Changing a minibinder against a CinA C-terminal domain-containing protein

The target was a CinA C-terminal domain-containing protein from Rhodopirellula, or possibly one domain of it: MTTTGASANETTDPRVVATDLVSQLKQSQHRLILAESCTCGAAAAAIGSVPGASNVFCGSAVTYRETTKQAWLGITTIDLAQFTAESEEITNQMAAAILQNTPDATIAAAITGHFGPDAPPALDGVIFVAVQQRGRELETQRVVLRSSTRQARQTEATAGLLTAIQQSLIASGQTTE

The starting design was a helical minibinder of 66 residues: SEEERKRALFEELAQPLYERVVAPSAGGDRAAAALAEFRALFRGLYLEIFGTPDSDEDFDEFIRRQ

Predicted structure:
Amino acid sequence: MTTTGASANETTDPRVVATDLVSQLKQSQHRLILAESCTCGAAAAAIGSVPGASNVFCGSAVTYRETTKQAWLGITTIDLAQFTAESEEITNQMAAAILQNTPDATIAAAITGHFGPDAPPALDGVIFVAVQQRGRELETQRVVLRSSTRQARQTEATAGLLTAIQQSLIASGQTTE
Amino acid sequence: SEEERKRALFEELAQPLYERVVAPSAGGDRAAAALAEFRALFRGLYLEIFGTPDSDEDFDEFIRRQ
Repeated sequence: MTTTGASANETTDPRVVATDLVSQLKQSQHRLILAESCTCGAAAAAIGSVPGASNVFCGSAVTYRETTKQAWLGITTIDLAQFTAESEEITNQMAAAILQNTPDATIAAAITGHFGPDAPPALDGVIFVAVQQRGRELETQRVVLRSSTRQARQTEATAGLLTAIQQSLIASGQTTE
Repeated sequence: SEEERKRALFEELAQPLYERVVAPSAGGDRAAAALAEFRALFRGLYLEIFGTPDSDEDFDEFIRRQ
């Protein structure tokens, strides 16, 4: 018995996405640095599980708390208070800061968001993803997660972060023609 | 005045930090940890706005008003 569409599944398994991403980073000669909040290191773990990741992966700063975002990434307390930690603005700053802090990296990505329960209703299951290649404009996405449980949301968000990085690589490869 | 503007900005920004960091954990197992985290954020915000360190009395007065 076979199910139609299984091979085209935009699977939310982060390890499958990470395998493709590592290959794409190698082919494009990019080195990736992450700043993770809500995924709490799951993206780094997925990438680290791939043979050859050490050639392309610089690491991840898991800035789970507002104080860690301030201390490690230099995000001001004024901005954290003004925008809230789970926002487009803070996520953009996280990506820019981690790229600036990591001279060997050529591309950075960052993620914040809410998996619930107790999230503000308008932000429940919403994530923000920022990707920045060195020397290029920062790219930002606001994504409404389809999953409803916290664990499934974390898995979906992790895959979404990795996919956003892939999209950035594909887009920049096409514009150099 | 500039001092009045700084004080107003401080109060405007400190309140959402308190509500986000401390209020959800009030009375729970993480209350002390949440308050300690907010103490650090309060200090950072105060220094960023006023250019000088806050005191424990500045913090205690803010907490009493909550």

The site was a stretch of helix and loop running from R65 to T84 of the target. It offered the charged side chains of R65 and E66, several threonines, and a nonpolar surface around I78 and A81. The binder faced it with its first two helices. Every structure and every shift in binding described here was computed, and none was measured. At each step, a script changed the best design so far, which I will call the reference.

The first step changed L to Y at position 17 and E to D at position 37. Binder L17, in helix 1, had rested against target A81, while binder E37, in helix 2, had formed a salt bridge with target R65. The variant was predicted to bind worse, and it was dropped. It could not be placed reliably on the target. The tyrosine may have been too bulky, or the aspartate too short to reach its partner, but the two effects could not be separated.

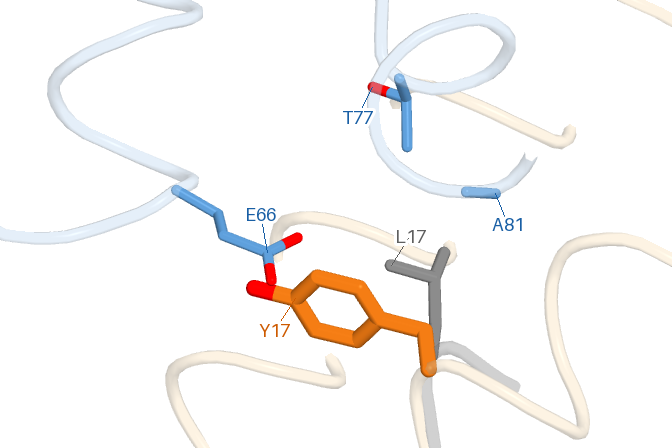
L to Y at position 17, laid onto the reference pose, with the old side chain gray, the new one orange, and target E66, T77 and A81 blue. The close-ups each come from a single predicted structure, whose polar contacts are dashed; some don't hold up in repeat predictions, and the text doesn't count them.

The second step changed L to W at position 13 and R to Y at position 20, both in helix 1. Binder L13 had covered target I78 and A81. Binder R20 had paired with target E66, hydrogen-bonded to the backbone of L80 and leaned on T84. With these changes, recognition of the target was expected to deteriorate sharply, so neither was kept. No dependable pose emerged. Tyrosine cannot supply a salt bridge, and tryptophan needs more room than leucine, so either could have been responsible.

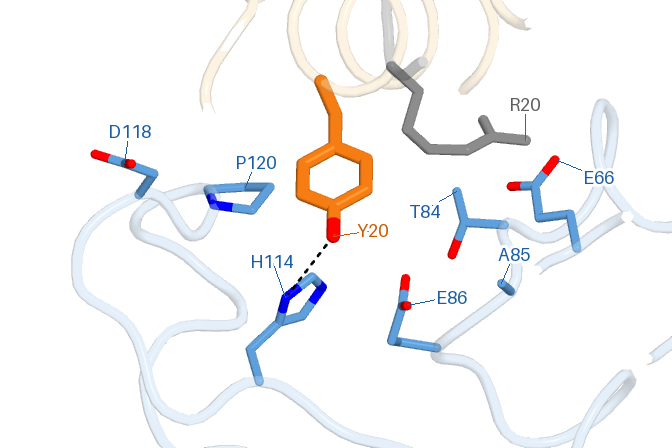
R to Y at position 20, with target residues including E66, T84, A85 and E86.

The third step changed L to Y at position 41 in helix 2, where the leucine had nestled against target E66, T67 and T77. In the model, this strongly disfavored binding, and the reference stood. The new pose was uncertain, but a long ring with a polar tip probably fitted poorly in the leucine's space.

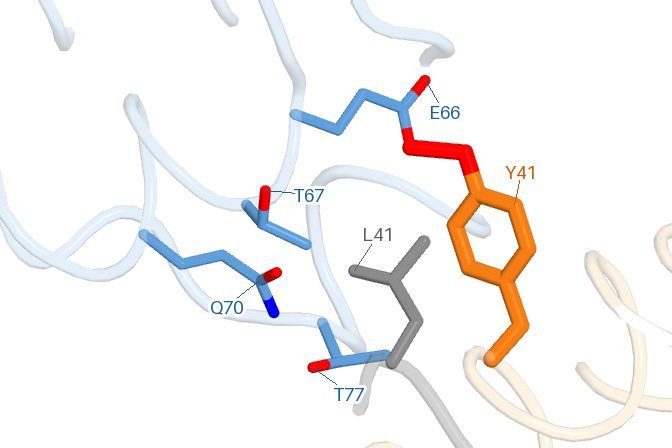
L to Y at position 41, among target E66, T67, Q70 and T77.

The fourth step changed G to S at position 44, where helix 2 just grazed target Q70 and T77. Predicted binding went up, and the variant became the reference. The serine still only brushed the same residues, so the contacts did not explain the gain. Serine is less flexible than glycine and may have steadied the helix, while also bringing a hydroxyl near polar neighbors.

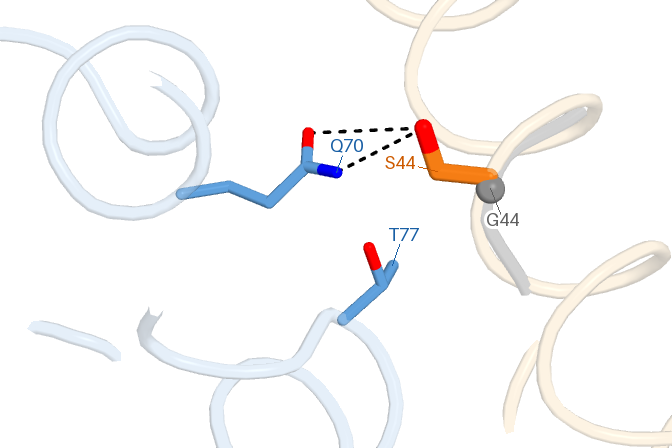
G to S at position 44, beside target Q70 and T77.

The fifth step changed R to Y at position 20 and L to F at position 41. The arginine had engaged target E66, L80 and T84, and the leucine target E66, T67 and T77. This variant was computed to bind far worse and was discarded. It had no trustworthy pose. The lost charge and crowding by either ring were all plausible causes.

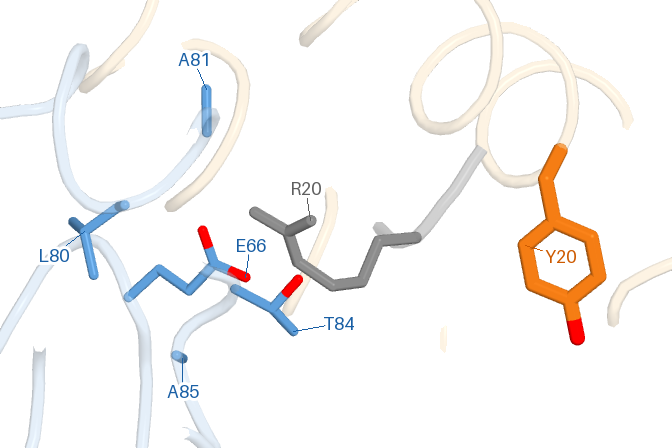
R to Y at position 20, laid onto the reference pose near target E66, L80, A81 and T84.

The sixth step changed E to D at position 19 and V to H at position 21. Neither of these helix 1 residues had kept steady contact with the target. Recognition was predicted to improve, and both changes joined S44 in the reference. Binder H21 now lay against target E66 and hydrogen-bonded to it, while D19 stayed out of contact. Histidine can donate a hydrogen bond to a carboxylate, as valine cannot. That suggested a reason for the gain, although neither change was tried alone.

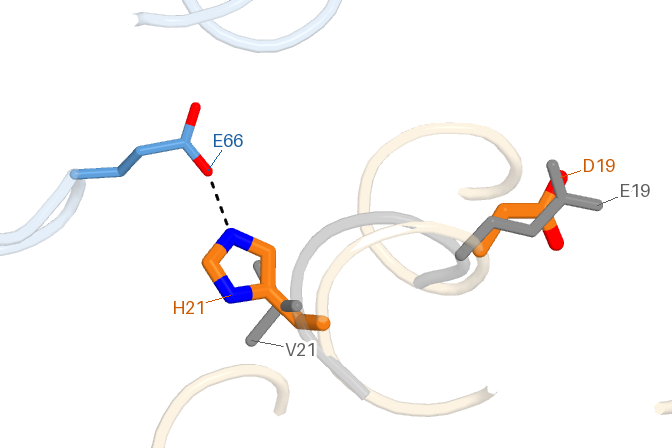
V to H at position 21 and E to D at position 19, with target E66.

The seventh step changed E to D at position 61 in helix 3, where the glutamate had no lasting contact with the target. Its influence on modelled binding was roughly neutral, and it was not adopted. The aspartate found no partner either, and presumably just presented the same charge on a shorter side chain.

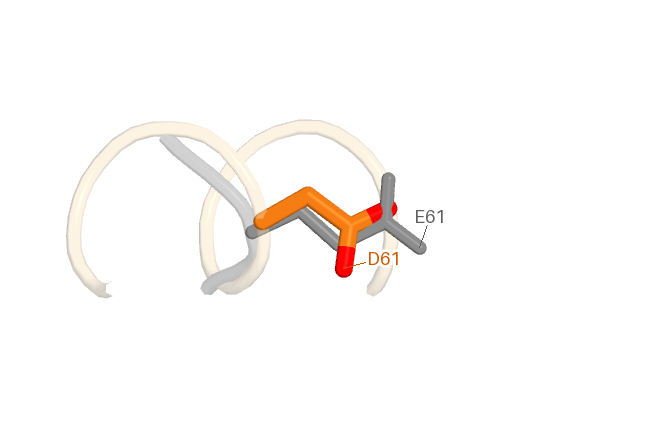
E to D at position 61, with no target residue close enough to draw.

The eighth step changed A to E at position 32, a helix 2 residue outside the interface. Predicted binding stayed about where it was, and so did the reference. The glutamate made no steady contact, and its charge was probably too far from the target to matter.

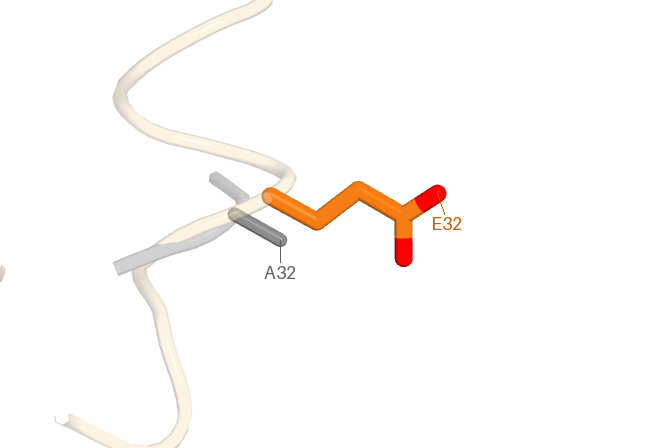
A to E at position 32, with no target residue near enough to appear.

The ninth step changed R to H at position 20 and E to Y at position 37. The old residues had formed salt bridges with target E66 and R65, respectively. The variant was predicted to bind far worse and was set aside. Its placement was unresolved. Histidine is short and mostly neutral, and tyrosine is uncharged, so both charge pairings were probably lost.

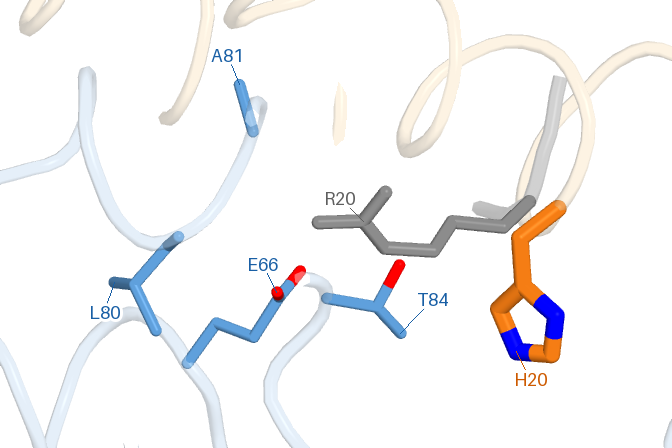
R to H at position 20, laid onto the reference pose near target E66, L80, A81 and T84.

The tenth step changed A to R at position 31 in helix 2, where the alanine had no regular partner on the target. Recognition was expected to continue much as before, and the reference kept its alanine. The arginine gained no steady contact, apparently remaining clear of the target despite its length.

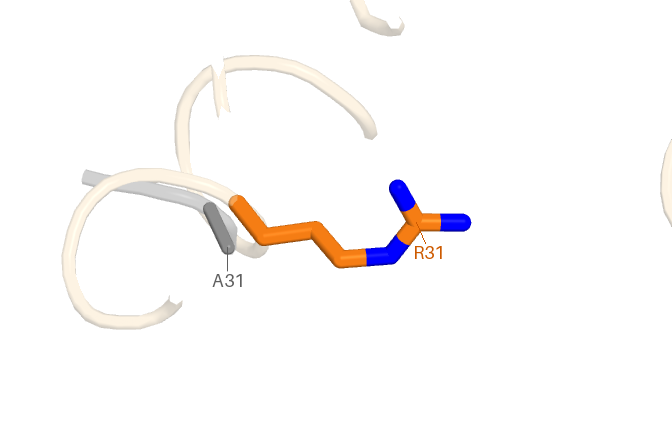
A to R at position 31, with no target residue within drawing range.

The eleventh step changed E to K at position 12 and P to K at position 16, both in helix 1. The glutamate had made no steady contact, and the proline had only skimmed target A81. Together, the changes favored binding in the model, and both were carried forward. Neither lysine added a contact, but binder R20 gained hydrogen bonds to target T84 and the backbone of A81. Replacing a proline may have made the helix more regular and seated R20 better. The added positive charge on an acidic binder might also have helped, and this step could not tell the two apart.

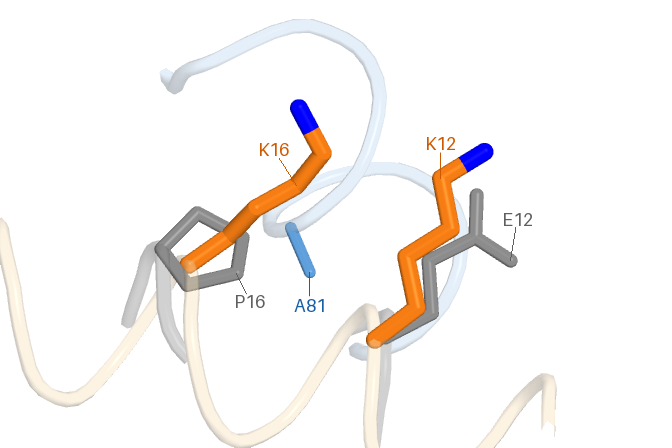
P to K at position 16 and E to K at position 12, with target A81.

The twelfth step changed R to L at position 20. By then, the arginine held target E66 by a salt bridge and hydrogen-bonded to T84 and the backbone of L80 and A81. Computed binding went down steeply, and the arginine was retained. The leucine merely brushed target T84. Binder K16 picked up hydrogen bonds to the backbone of target A81 and Q82, while binder S44 lost one that it had been making to target T77 in the reference. The lysine's new bonds apparently could not replace the arginine's polar network.

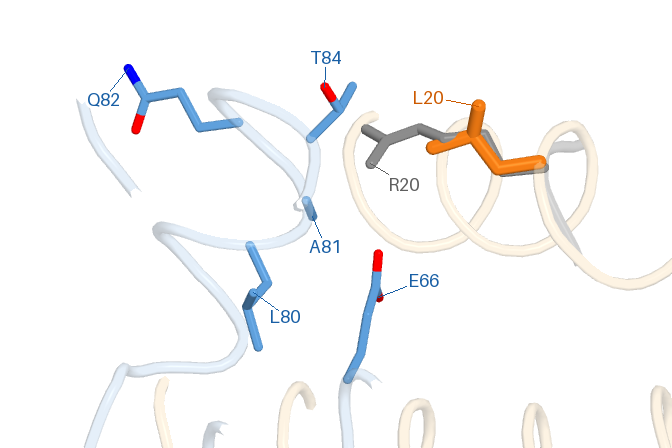
R to L at position 20, with target E66, L80, A81, Q82 and T84.

The thirteenth step changed L to K at position 13, where the leucine had sat against target I78 and A81. The variant was modelled as binding far worse and was not kept. No reliable pose was found, but lysine would have brought a charge onto a nonpolar patch, likely at the cost of shedding its surrounding water.

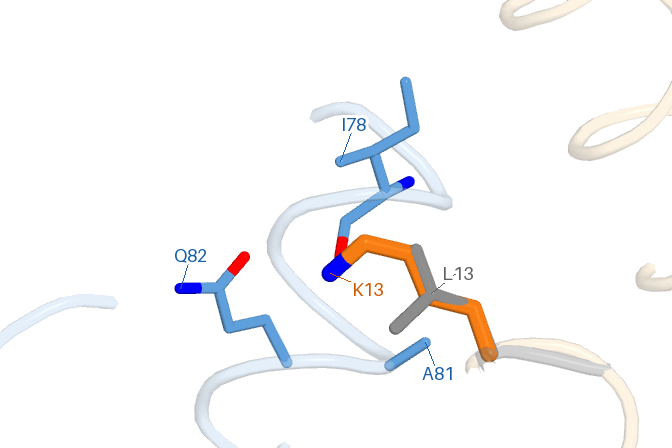
L to K at position 13, laid onto the reference pose near target I78, A81 and Q82.

The fourteenth step changed L to Y at position 45, where helix 2 had pressed against target T77 and I78. Recognition was predicted to deteriorate greatly, and the leucine stayed. The variant's contacts could not be established. As at position 41, the ring may have been too large for a close fit.

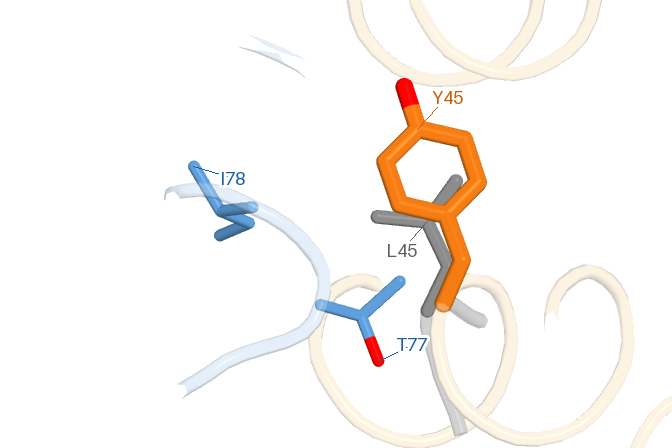
L to Y at position 45, beside target T77 and I78.

The fifteenth step changed E to H at position 37 and L to N at position 45. The glutamate had paired with target R65, and the leucine had touched target T77 and I78. The combination heavily disfavored predicted binding and was rejected. With the pose in doubt, I could only infer that a lost salt bridge, a polar amide against isoleucine, or both lay behind the drop.

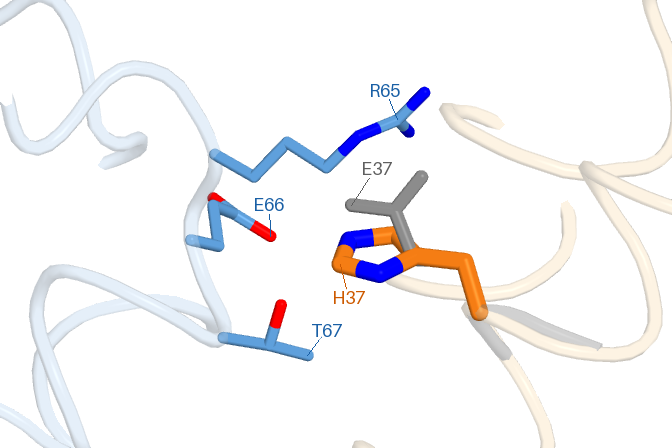
E to H at position 37, laid onto the reference pose near target R65, E66 and T67.

The sixteenth step changed L to W at position 13 and E to G at position 48. Binder L13 had covered target I78 and A81. Binder E48, in helix 2, had lain along target T76, T77 and I78, hydrogen-bonding to the T77 side chain and the backbone of T77 and I78. Predicted binding fell a long way, and the reference held. There was no dependable pose. Glycine has no side chain to accept those bonds, but the tryptophan's bulk could also have been to blame.

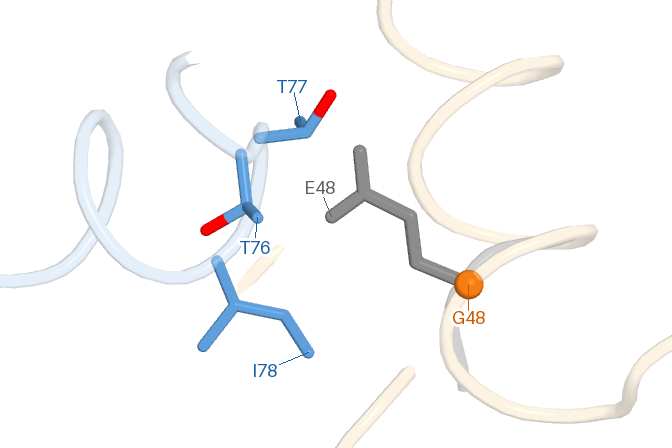
E to G at position 48, with target T76, T77 and I78.

The best design overall came from the eleventh step. It carried K12, K16, D19, H21 and S44, had a confidently modelled interface, and was predicted to bind far better than the starting design.

Its sequence was: SEEERKRALFEKLAQKLYDRHVAPSAGGDRAAAALAEFRALFRSLYLEIFGTPDSDEDFDEFIRRQ

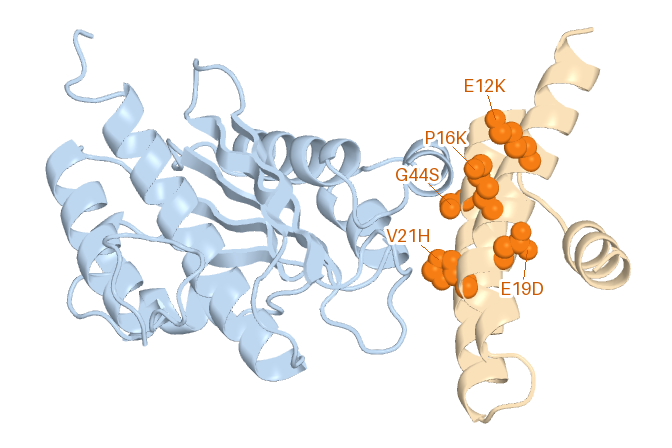
The whole final complex, with the target pale blue, the binder pale orange, and side chains that differ from the start as orange spheres.

So what did this target want from a binder? The predictions favored leucine at binder positions 13, 41 and 45, fitted closely around target T77, I78 and A81. Binder L17 and I49 extended that nonpolar surface, though L17 was never changed alone and I49 was never changed at all.

Around that surface, they favored well-matched polar groups, most clearly arginine at binder position 20, reaching both target E66 and the backbone of L80 and A81. Binder E37 complemented target R65, and binder E48 met the backbone of target T77 and I78, although both were tested only in paired changes. Serine was preferred to glycine at position 44, while H21 with D19, and K12 with K16, were favored as pairs. The changes to avoid, on these predictions, were tyrosine at position 41 or 45, lysine at position 13, and giving up the arginine at position 20.